# Fitting an antibody to the surface of NolR

The surface that this antibody Fv covered on NolR, a nodulation protein from the Rhizobium/Agrobacterium group, combined two kinds of chemistry. Helices supplied a patch rich in leucines, while glutamates, aspartates, arginines and lysines offered charged partners nearby. All structures and binding changes described here came from computation, and none was checked by experiment.

Target sequence: MRIDTDFQEEARLLTLLANEKRLLIASLLLDNELNVGELAKRVGLSQSALSQHLARLREGNIVTTRRDAQTIYYSTMHYGVRKILSTLEEITDRSTKGLKAAS

Starting antibody: VH: EVQLVQSGAEVKKPGSSVKVSCKASGYTYRKYIMHWVRQAPGQGLEWIGEIISVNDVTKYNQKFKDRATLTVDKSTSTAYMELSSLRSEDTAVYYCARKSLFSAEGMRYVWGQGTLVTVSS VL: DIQMTQSPSSVSASVGDRVTITCKASQSISVSLAWYQQKPGKSPKLLIYKRGNLASGVPSRFSDSGSGTDFTLTISSLQPEDFATYFCQQYLTLPWTFGGGTKVEIK

Modelled complex:
Amino acid sequence: MRIDTDFQEEARLLTLLANEKRLLIASLLLDNELNVGELAKRVGLSQSALSQHLARLREGNIVTTRRDAQTIYYSTMHYGVRKILSTLEEITDRSTKGLKAAS
Amino acid sequence: EVQLVQSGAEVKKPGSSVKVSCKASGYTYRKYIMHWVRQAPGQGLEWIGEIISVNDVTKYNQKFKDRATLTVDKSTSTAYMELSSLRSEDTAVYYCARKSLFSAEGMRYVWGQGTLVTVSS
Amino acid sequence: DIQMTQSPSSVSASVGDRVTITCKASQSISVSLAWYQQKPGKSPKLLIYKRGNLASGVPSRFSDSGSGTDFTLTISSLQPEDFATYFCQQYLTLPWTFGGGTKVEIK
């Protein structure tokens, strides 16, 4: 038994997000749900290329779907995605003491 | 803490255009979504549109799609909203609201202070 | 577009009162609703979103309930700084749409 190799879920999650388009997709889906056409337009992909990224995110349990008539809406409620994106913001936001007045 | 500072109040004649600026002070993210809303005197809020800074994709409220133009200047961290063919009913306070694309903080947009645009003859 | 109907349009209340404001959506928005406070001359301030998620610095006397189409904001014990106008907003789909507002006034 190799308990010390239990980084597989962490690595899998990071790999799923290690792509500029999938980062944008995940970001847009955190706060709102979007249909496929709207999402493709915002990400700058054809619907076929978007579908490939969405398939990977679905298999990784990153995104969920809801159907309303003929429209499929995507969203994400994934806790790990929220935390990773929040951490990336904090890293890039690094509101250093020299960049703003103390509050 | 990022603050959004909008351009000053404007008085415009019907048929003209207005361009409101919204500039971040302090450290600013390059990857954000900017929304624009307006509030007519004594009334509620009305959504104009959004722009995504990374790809400049815009979405407009159908009411404004032929008159509103949203742009972003990433080098100056300044967003702009231009509204053309102004009418008296366009008199309102115009707000910008921004959130980092990577923020997990839901609806926590940073709001500008508002810009009063008055359209009169 | 999803229309938001907010009631009442105004409330006269005293410090310490319980105030309840409602919003109805024209179709289900699940829990994708936000509540804002706005004071004269100021931009809107987020209070609560996604049912029960208080914005940073918002006192616990503010709470909400509901899902689907019927939503409620409650101020359990009104304070002097709570006299303001309150708006609901749906954010499930674009365009964003807002309730007409409820002005809470001192009696």

Antibody residues carry a VH or VL label and are numbered sequentially along each chain. Each variant was built from the best design so far, called the reference, and compared with it.

## VL CDR3 beside the target's E33

In the starting design, VL L92 rested against the target's E33. VL L92K put a positive charge next to that glutamate, and predicted binding stayed about the same. The lysine formed no salt bridge and lay near the target's R66, whose like charge may have offset any attraction to E33.

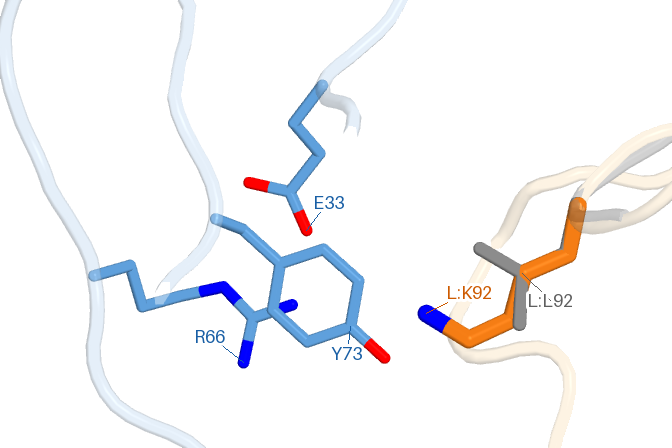
VL L92K near target E33, R66 and Y73, with the old binder overlaid on the new pose, the old side chain gray, the new one orange and target residues blue. The close-ups each come from a single predicted structure, whose polar contacts are dashed; the text counts only contacts that most of the models share.

VL L92Y replaced the same leucine, beside E33, with an aromatic ring bearing a hydroxyl. There was no appreciable change in predicted binding. The tyrosine hydrogen-bonded to the target's E33 and R66 and lay against E33 and Y73. These extra contacts brought no clear benefit, perhaps because polar groups must give up bonds to water before bonding to each other.

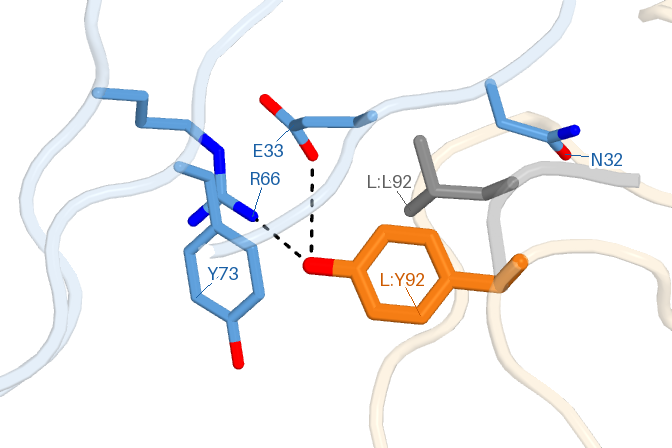
VL L92Y with target N32, E33, R66 and Y73.

With VL L92F, the leucine touching E33 became a ring without the hydroxyl. Predicted binding again held level. The phenylalanine leaned on the target's Y73 instead, apparently trading one contact for another of similar worth.

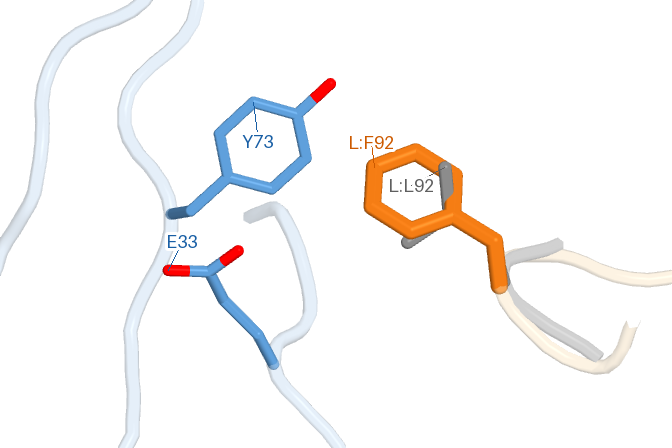
VL L92F with target E33 and Y73, the old binder overlaid on the new pose.

VL Y91H/L92F changed both that leucine and its neighbor, whose backbone had hydrogen-bonded to the target's N32. The pair left predicted binding essentially unchanged. VL H91 only grazed the target's D31 and N32, while VL F92 contacted E33 and R66 and made a backbone-to-backbone hydrogen bond with E33. The loss and the gains may have balanced.

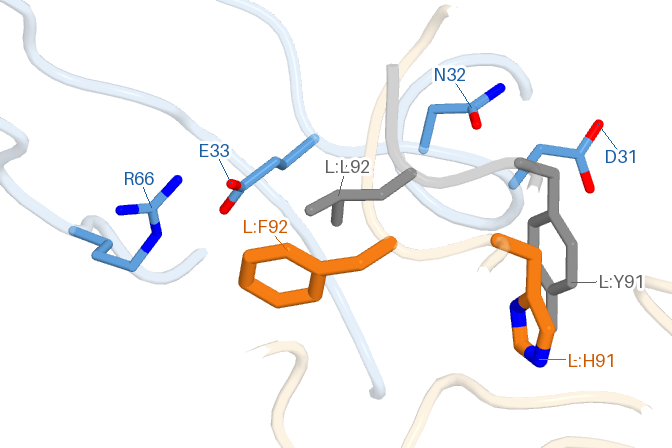
VL Y91H/L92F with target D31, N32, E33 and R66.

VL L92H offered a smaller, polar ring in place of the leucine's contact with E33. Predicted binding was comparable to the reference, although the histidine merely brushed the target's N32, E33 and R66. The position seemed tolerant in this setting, and the starting design remained the reference.

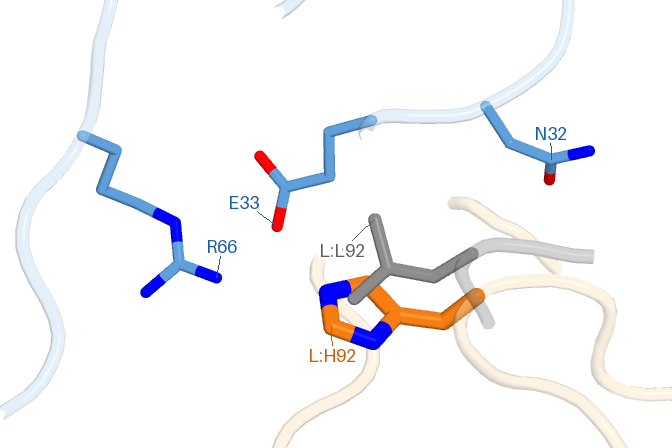
VL L92H with target N32, E33 and R66.

## VH CDR2 around the target's R42

VH I52E/N55E placed two acidic side chains in the loop facing the target's R42. The isoleucine had touched L28 and R42, and the asparagine had hydrogen-bonded to the R42 backbone. Predicted binding came out about even, so the pair was not kept.

Neither glutamate found a lasting partner, and the antibody shifted. VH E50 and VH V57 lost their contacts with R42, and VL L92 left E33. Meanwhile, VL S30 bonded to E33, and VL K50 reached the target's D31 and L29 backbone. A similar outcome thus concealed a different pose, in which new VL contacts probably made up for the losses.

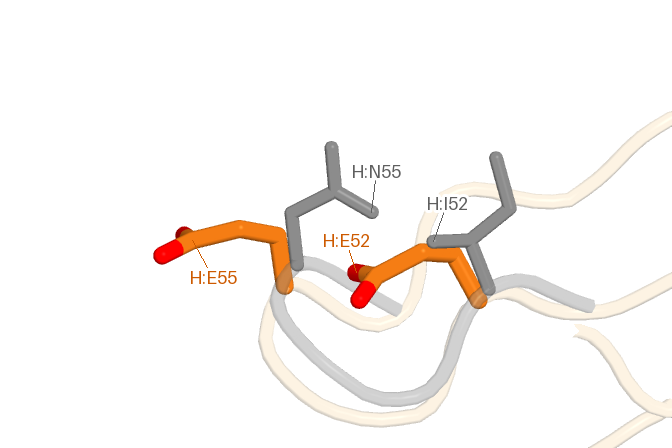
VH I52E/N55E, the old binder overlaid on the new pose, with no target residue near enough to draw.

VH V57 lay against the target's K41 and R42, and VH V57S made it smaller and polar. This made little difference to predicted binding, and the valine stayed. The serine kept only a glancing contact with R42, suggesting that the valine's packing contributed little here.

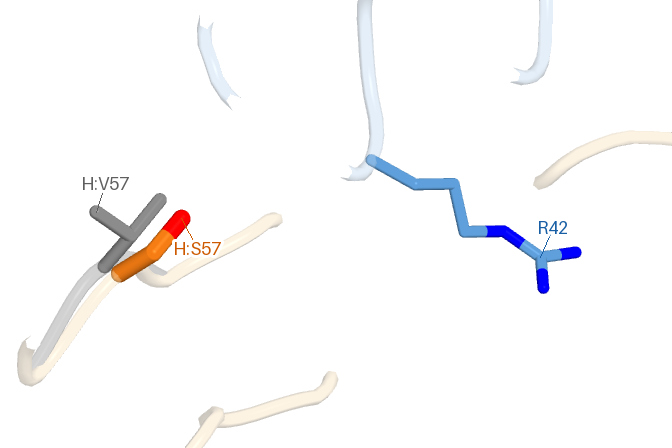
VH V57S with target R42, the old binder overlaid on the new pose.

## VL CDR1 at the edge of the site

VL S30 had no consistent contact with the target in the reference. VL S30N exchanged its hydroxyl for a longer amide side chain. Predicted binding became far stronger, and this variant became the reference.

The asparagine hydrogen-bonded to the target's E33 and settled against R66. Elsewhere, VH Y27 gained a hydrogen bond to the target's D93. A neutral amide can both donate and accept hydrogen bonds, which plausibly suited a patch of mixed charge, and its extra length may have closed a gap that serine could not span in this pose.

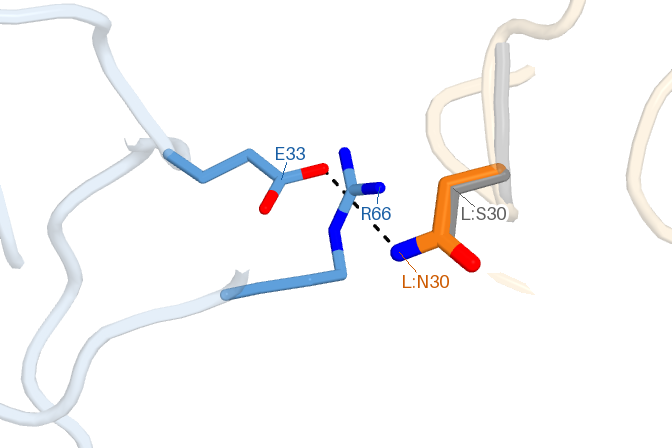
VL S30N with target E33 and R66, the old binder overlaid on the new pose.

## Contacts with the target's E89, R42 and E33

VH Y29L/N55D altered two separate contacts: the tyrosine's packing against the target's E89 and the asparagine's hydrogen bond to the R42 backbone. Predicted binding was far weaker, and the pair was dropped. The complex could not be modelled reliably, so there were no new contacts to interpret, and neither mutation could be assigned the blame alone.

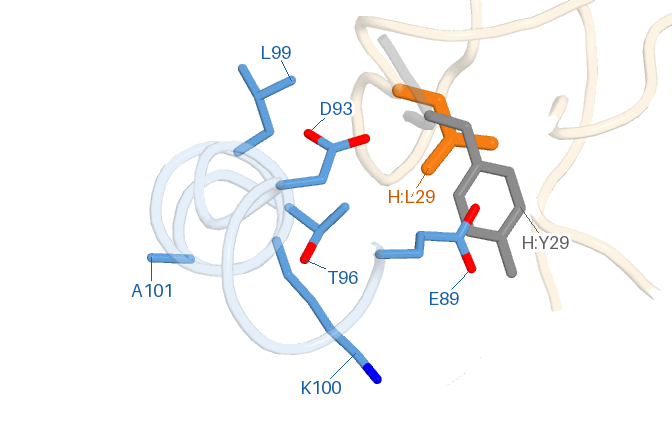
VH Y29L with target E89, D93, T96, L99, K100 and A101.

In the current reference, VL L92 touched both E33 and Y73 of the target. VL L92D substituted a short, acidic side chain. The result was much weaker predicted binding, and the leucine was retained.

The aspartate made no persistent contact, and VH Y27 lost its bond to D93. New hydrogen bonds from VH T28, N55 and G106 did not compensate. Repulsion from E33 is a reasonable explanation, since neutral and positive replacements had been tolerated, though those were tested before VL S30N was present.

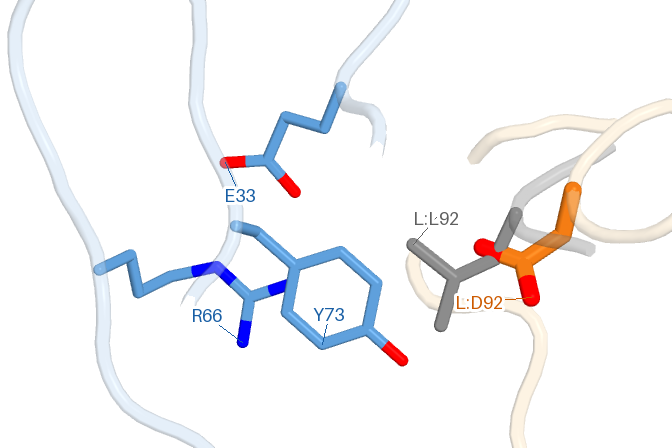
VL L92D with target E33, R66 and Y73.

VH N55S shortened the side chain that bonded to the target's R42 backbone. Predicted binding weakened sharply, leaving the reference as it was. The serine had no stable partner, and across the interface VL N30 lost its packing with R66, as did VL L92 with Y73. The asparagine probably helped hold this particular pose. Its earlier replacement in VH I52E/N55E had carried no clear cost, but that antibody had shifted and found other contacts.

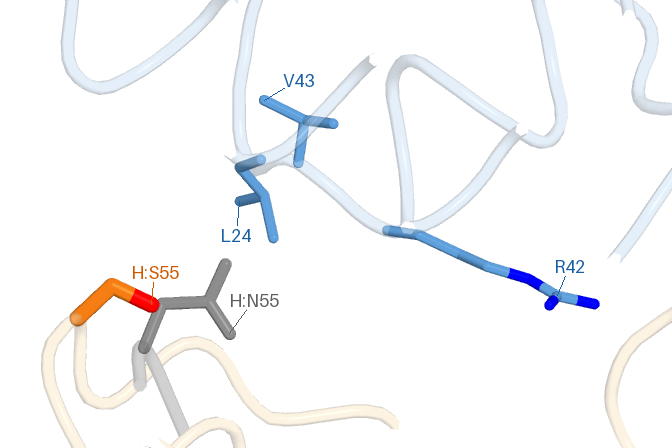
VH N55S with target L24, R42 and V43.

## The VH loops against the target's helices

VH F102, in CDR3, sat against the target's S27, L85 and E89. VH F102Y added a hydroxyl to its ring. Predicted binding was stronger, and the mutation was carried forward.

The tyrosine nestled against L85, L88 and E89, while the backbones of VH L101 and VH G106 gained hydrogen bonds to the target's S27 and D31, respectively. The hydroxyl itself showed no hydrogen bond to the target, so the benefit may have come from better seating of the whole loop.

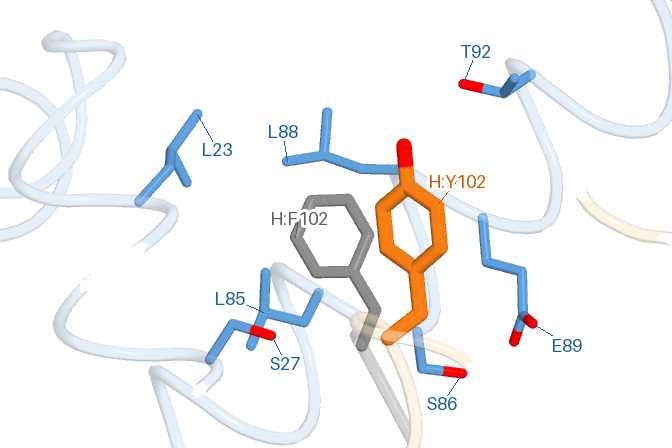
VH F102Y with target residues including S27, L85, L88 and E89.

VH Y29T/E50Y removed one tyrosine and introduced another. VH Y29 had touched and hydrogen-bonded to the target's E89, and VH E50 had formed a salt bridge with R42. Together the mutations gave stronger predicted binding, and both entered the reference.

VH T29 hardly reached E89, but VH Y50 lay against R42 and hydrogen-bonded to the target's E38. The target's K41 gained contacts with VH V57 and the VH T58 backbone, and its like-charge encounter with VH K59 disappeared. VL L94 lost its packing with R42. An aromatic ring can be a good partner for arginine, which may explain the gain, but neither mutation was tested alone.

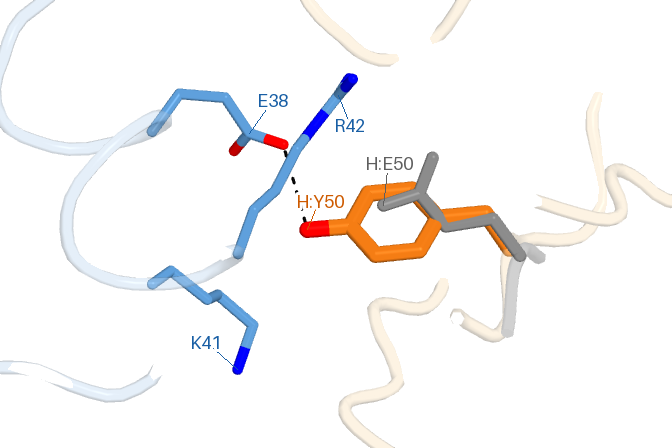
VH E50Y with target E38, K41 and R42.

The next variant combined VH Y102R with VL S32N. The tyrosine had rested on the target's L85, L88 and E89, while the serine had only skimmed E33. Predicted binding was weaker, and neither mutation was kept.

The arginine hydrogen-bonded to the target's S27 and still touched L85 and E89, but not L88. VL N32 contacted and hydrogen-bonded to E33. Elsewhere, VH L101 lost its packing with the target's L24, as did VL Y49 with D31, and VH R30 came near the target's like-charged K100. A charged group may have suited the leucine patch less well than a ring, although the two mutations' effects could not be separated.

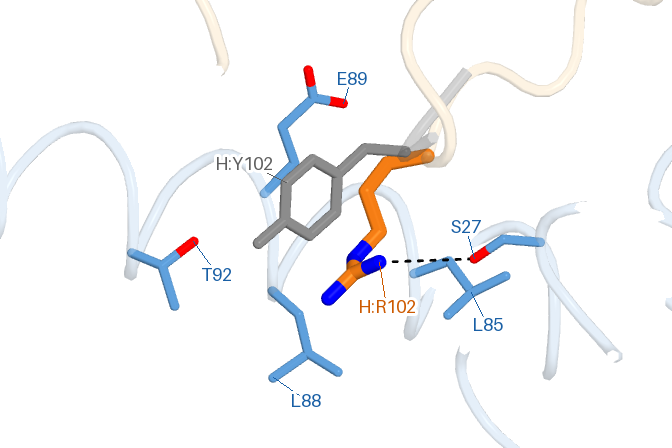
VH Y102R with target S27, L85, L88, E89 and T92.

## VL and VH neighbors of the target's R42

VL L94 was by now only in light contact with the target's E38 and R42. VL L94K placed a positive charge beside this oppositely charged pair. Weaker predicted binding followed, so the leucine stayed. The lysine ended up near R42 without a salt bridge to E38, and repulsion probably outweighed a new contact between VH A104 and the target's L30.

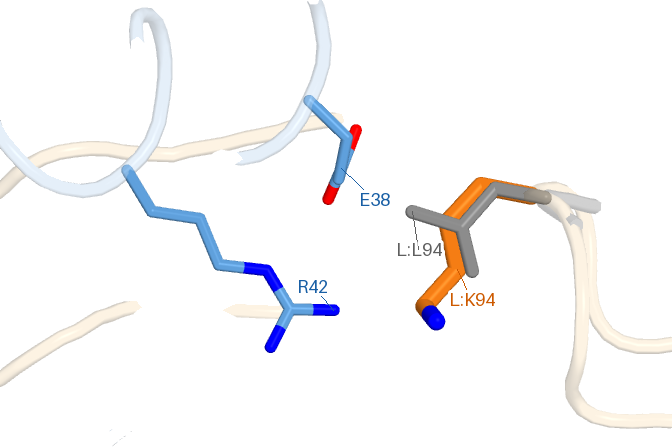
VL L94K with target E38 and R42.

VH I52Y put a larger, aromatic side chain where the isoleucine had touched the target's R42. Predicted binding was far weaker, and the variant was set aside.

The tyrosine itself looked well placed, contacting the target's L28 and R42 and hydrogen-bonding to R42. VH N55 and VH S100 also gained hydrogen bonds. However, VH Y50 lost its bond to E38, VH V57 and T58 lost hold of K41, and VH K59 again approached that lysine's charge. The bulky ring seems to have made its own contacts at the expense of its neighbors'.

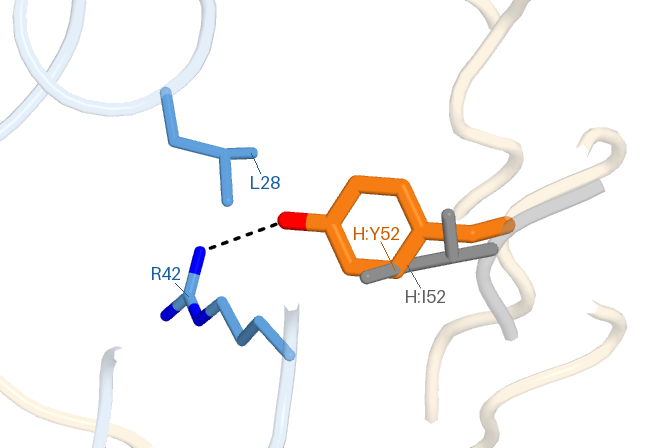
VH I52Y with target L28 and R42.

## The assembled interface

The best design combined VL S30N with VH Y29T/E50Y/F102Y. Its predicted binding was far stronger than that of the starting antibody, and its interface was modelled with confidence.

Final antibody: VH: EVQLVQSGAEVKKPGSSVKVSCKASGYTTRKYIMHWVRQAPGQGLEWIGYIISVNDVTKYNQKFKDRATLTVDKSTSTAYMELSSLRSEDTAVYYCARKSLYSAEGMRYVWGQGTLVTVSS VL: DIQMTQSPSSVSASVGDRVTITCKASQSINVSLAWYQQKPGKSPKLLIYKRGNLASGVPSRFSDSGSGTDFTLTISSLQPEDFATYFCQQYLTLPWTFGGGTKVEIK

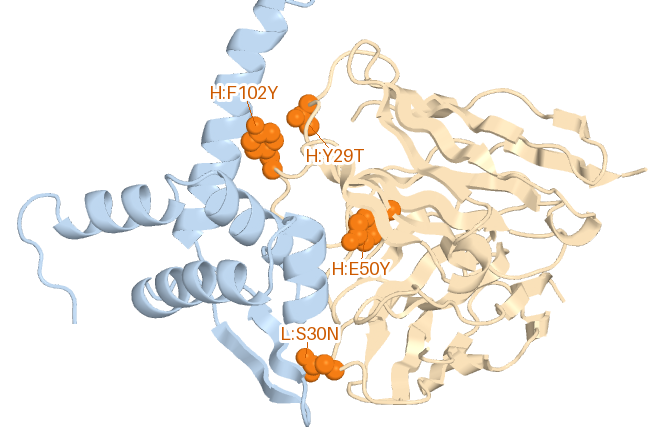
The whole final complex, with the target pale blue, the antibody pale orange and the side chains that differ from the start shown as orange spheres.

## What NolR asked of a binder

The predictions favored neutral side chains able to both pack and hydrogen-bond at the target's patches of mixed charge. The clearest case was asparagine at VL 30, facing E33 and R66. Tyrosine at VH 50 played a similar role at E38 and R42, though it was only tested alongside threonine at VH 29. Around the target's R42, the favored pose kept asparagine at VH 55 to bond to the backbone, and isoleucine rather than tyrosine at VH 52. Against the target's L85, L88 and E89, the preferred residue at VH 102 was aromatic, with tyrosine ahead of phenylalanine.

The predictions disfavored an acid at VL 92 near E33, a lysine at VL 94 near R42, a shortened side chain at VH 55 and extra bulk at VH 52. Arginine at VH 102 was also suspect, though less certainly. New contacts at a mutated position were an unreliable guide on their own: the variants with stronger predicted binding also gained contacts elsewhere in the interface.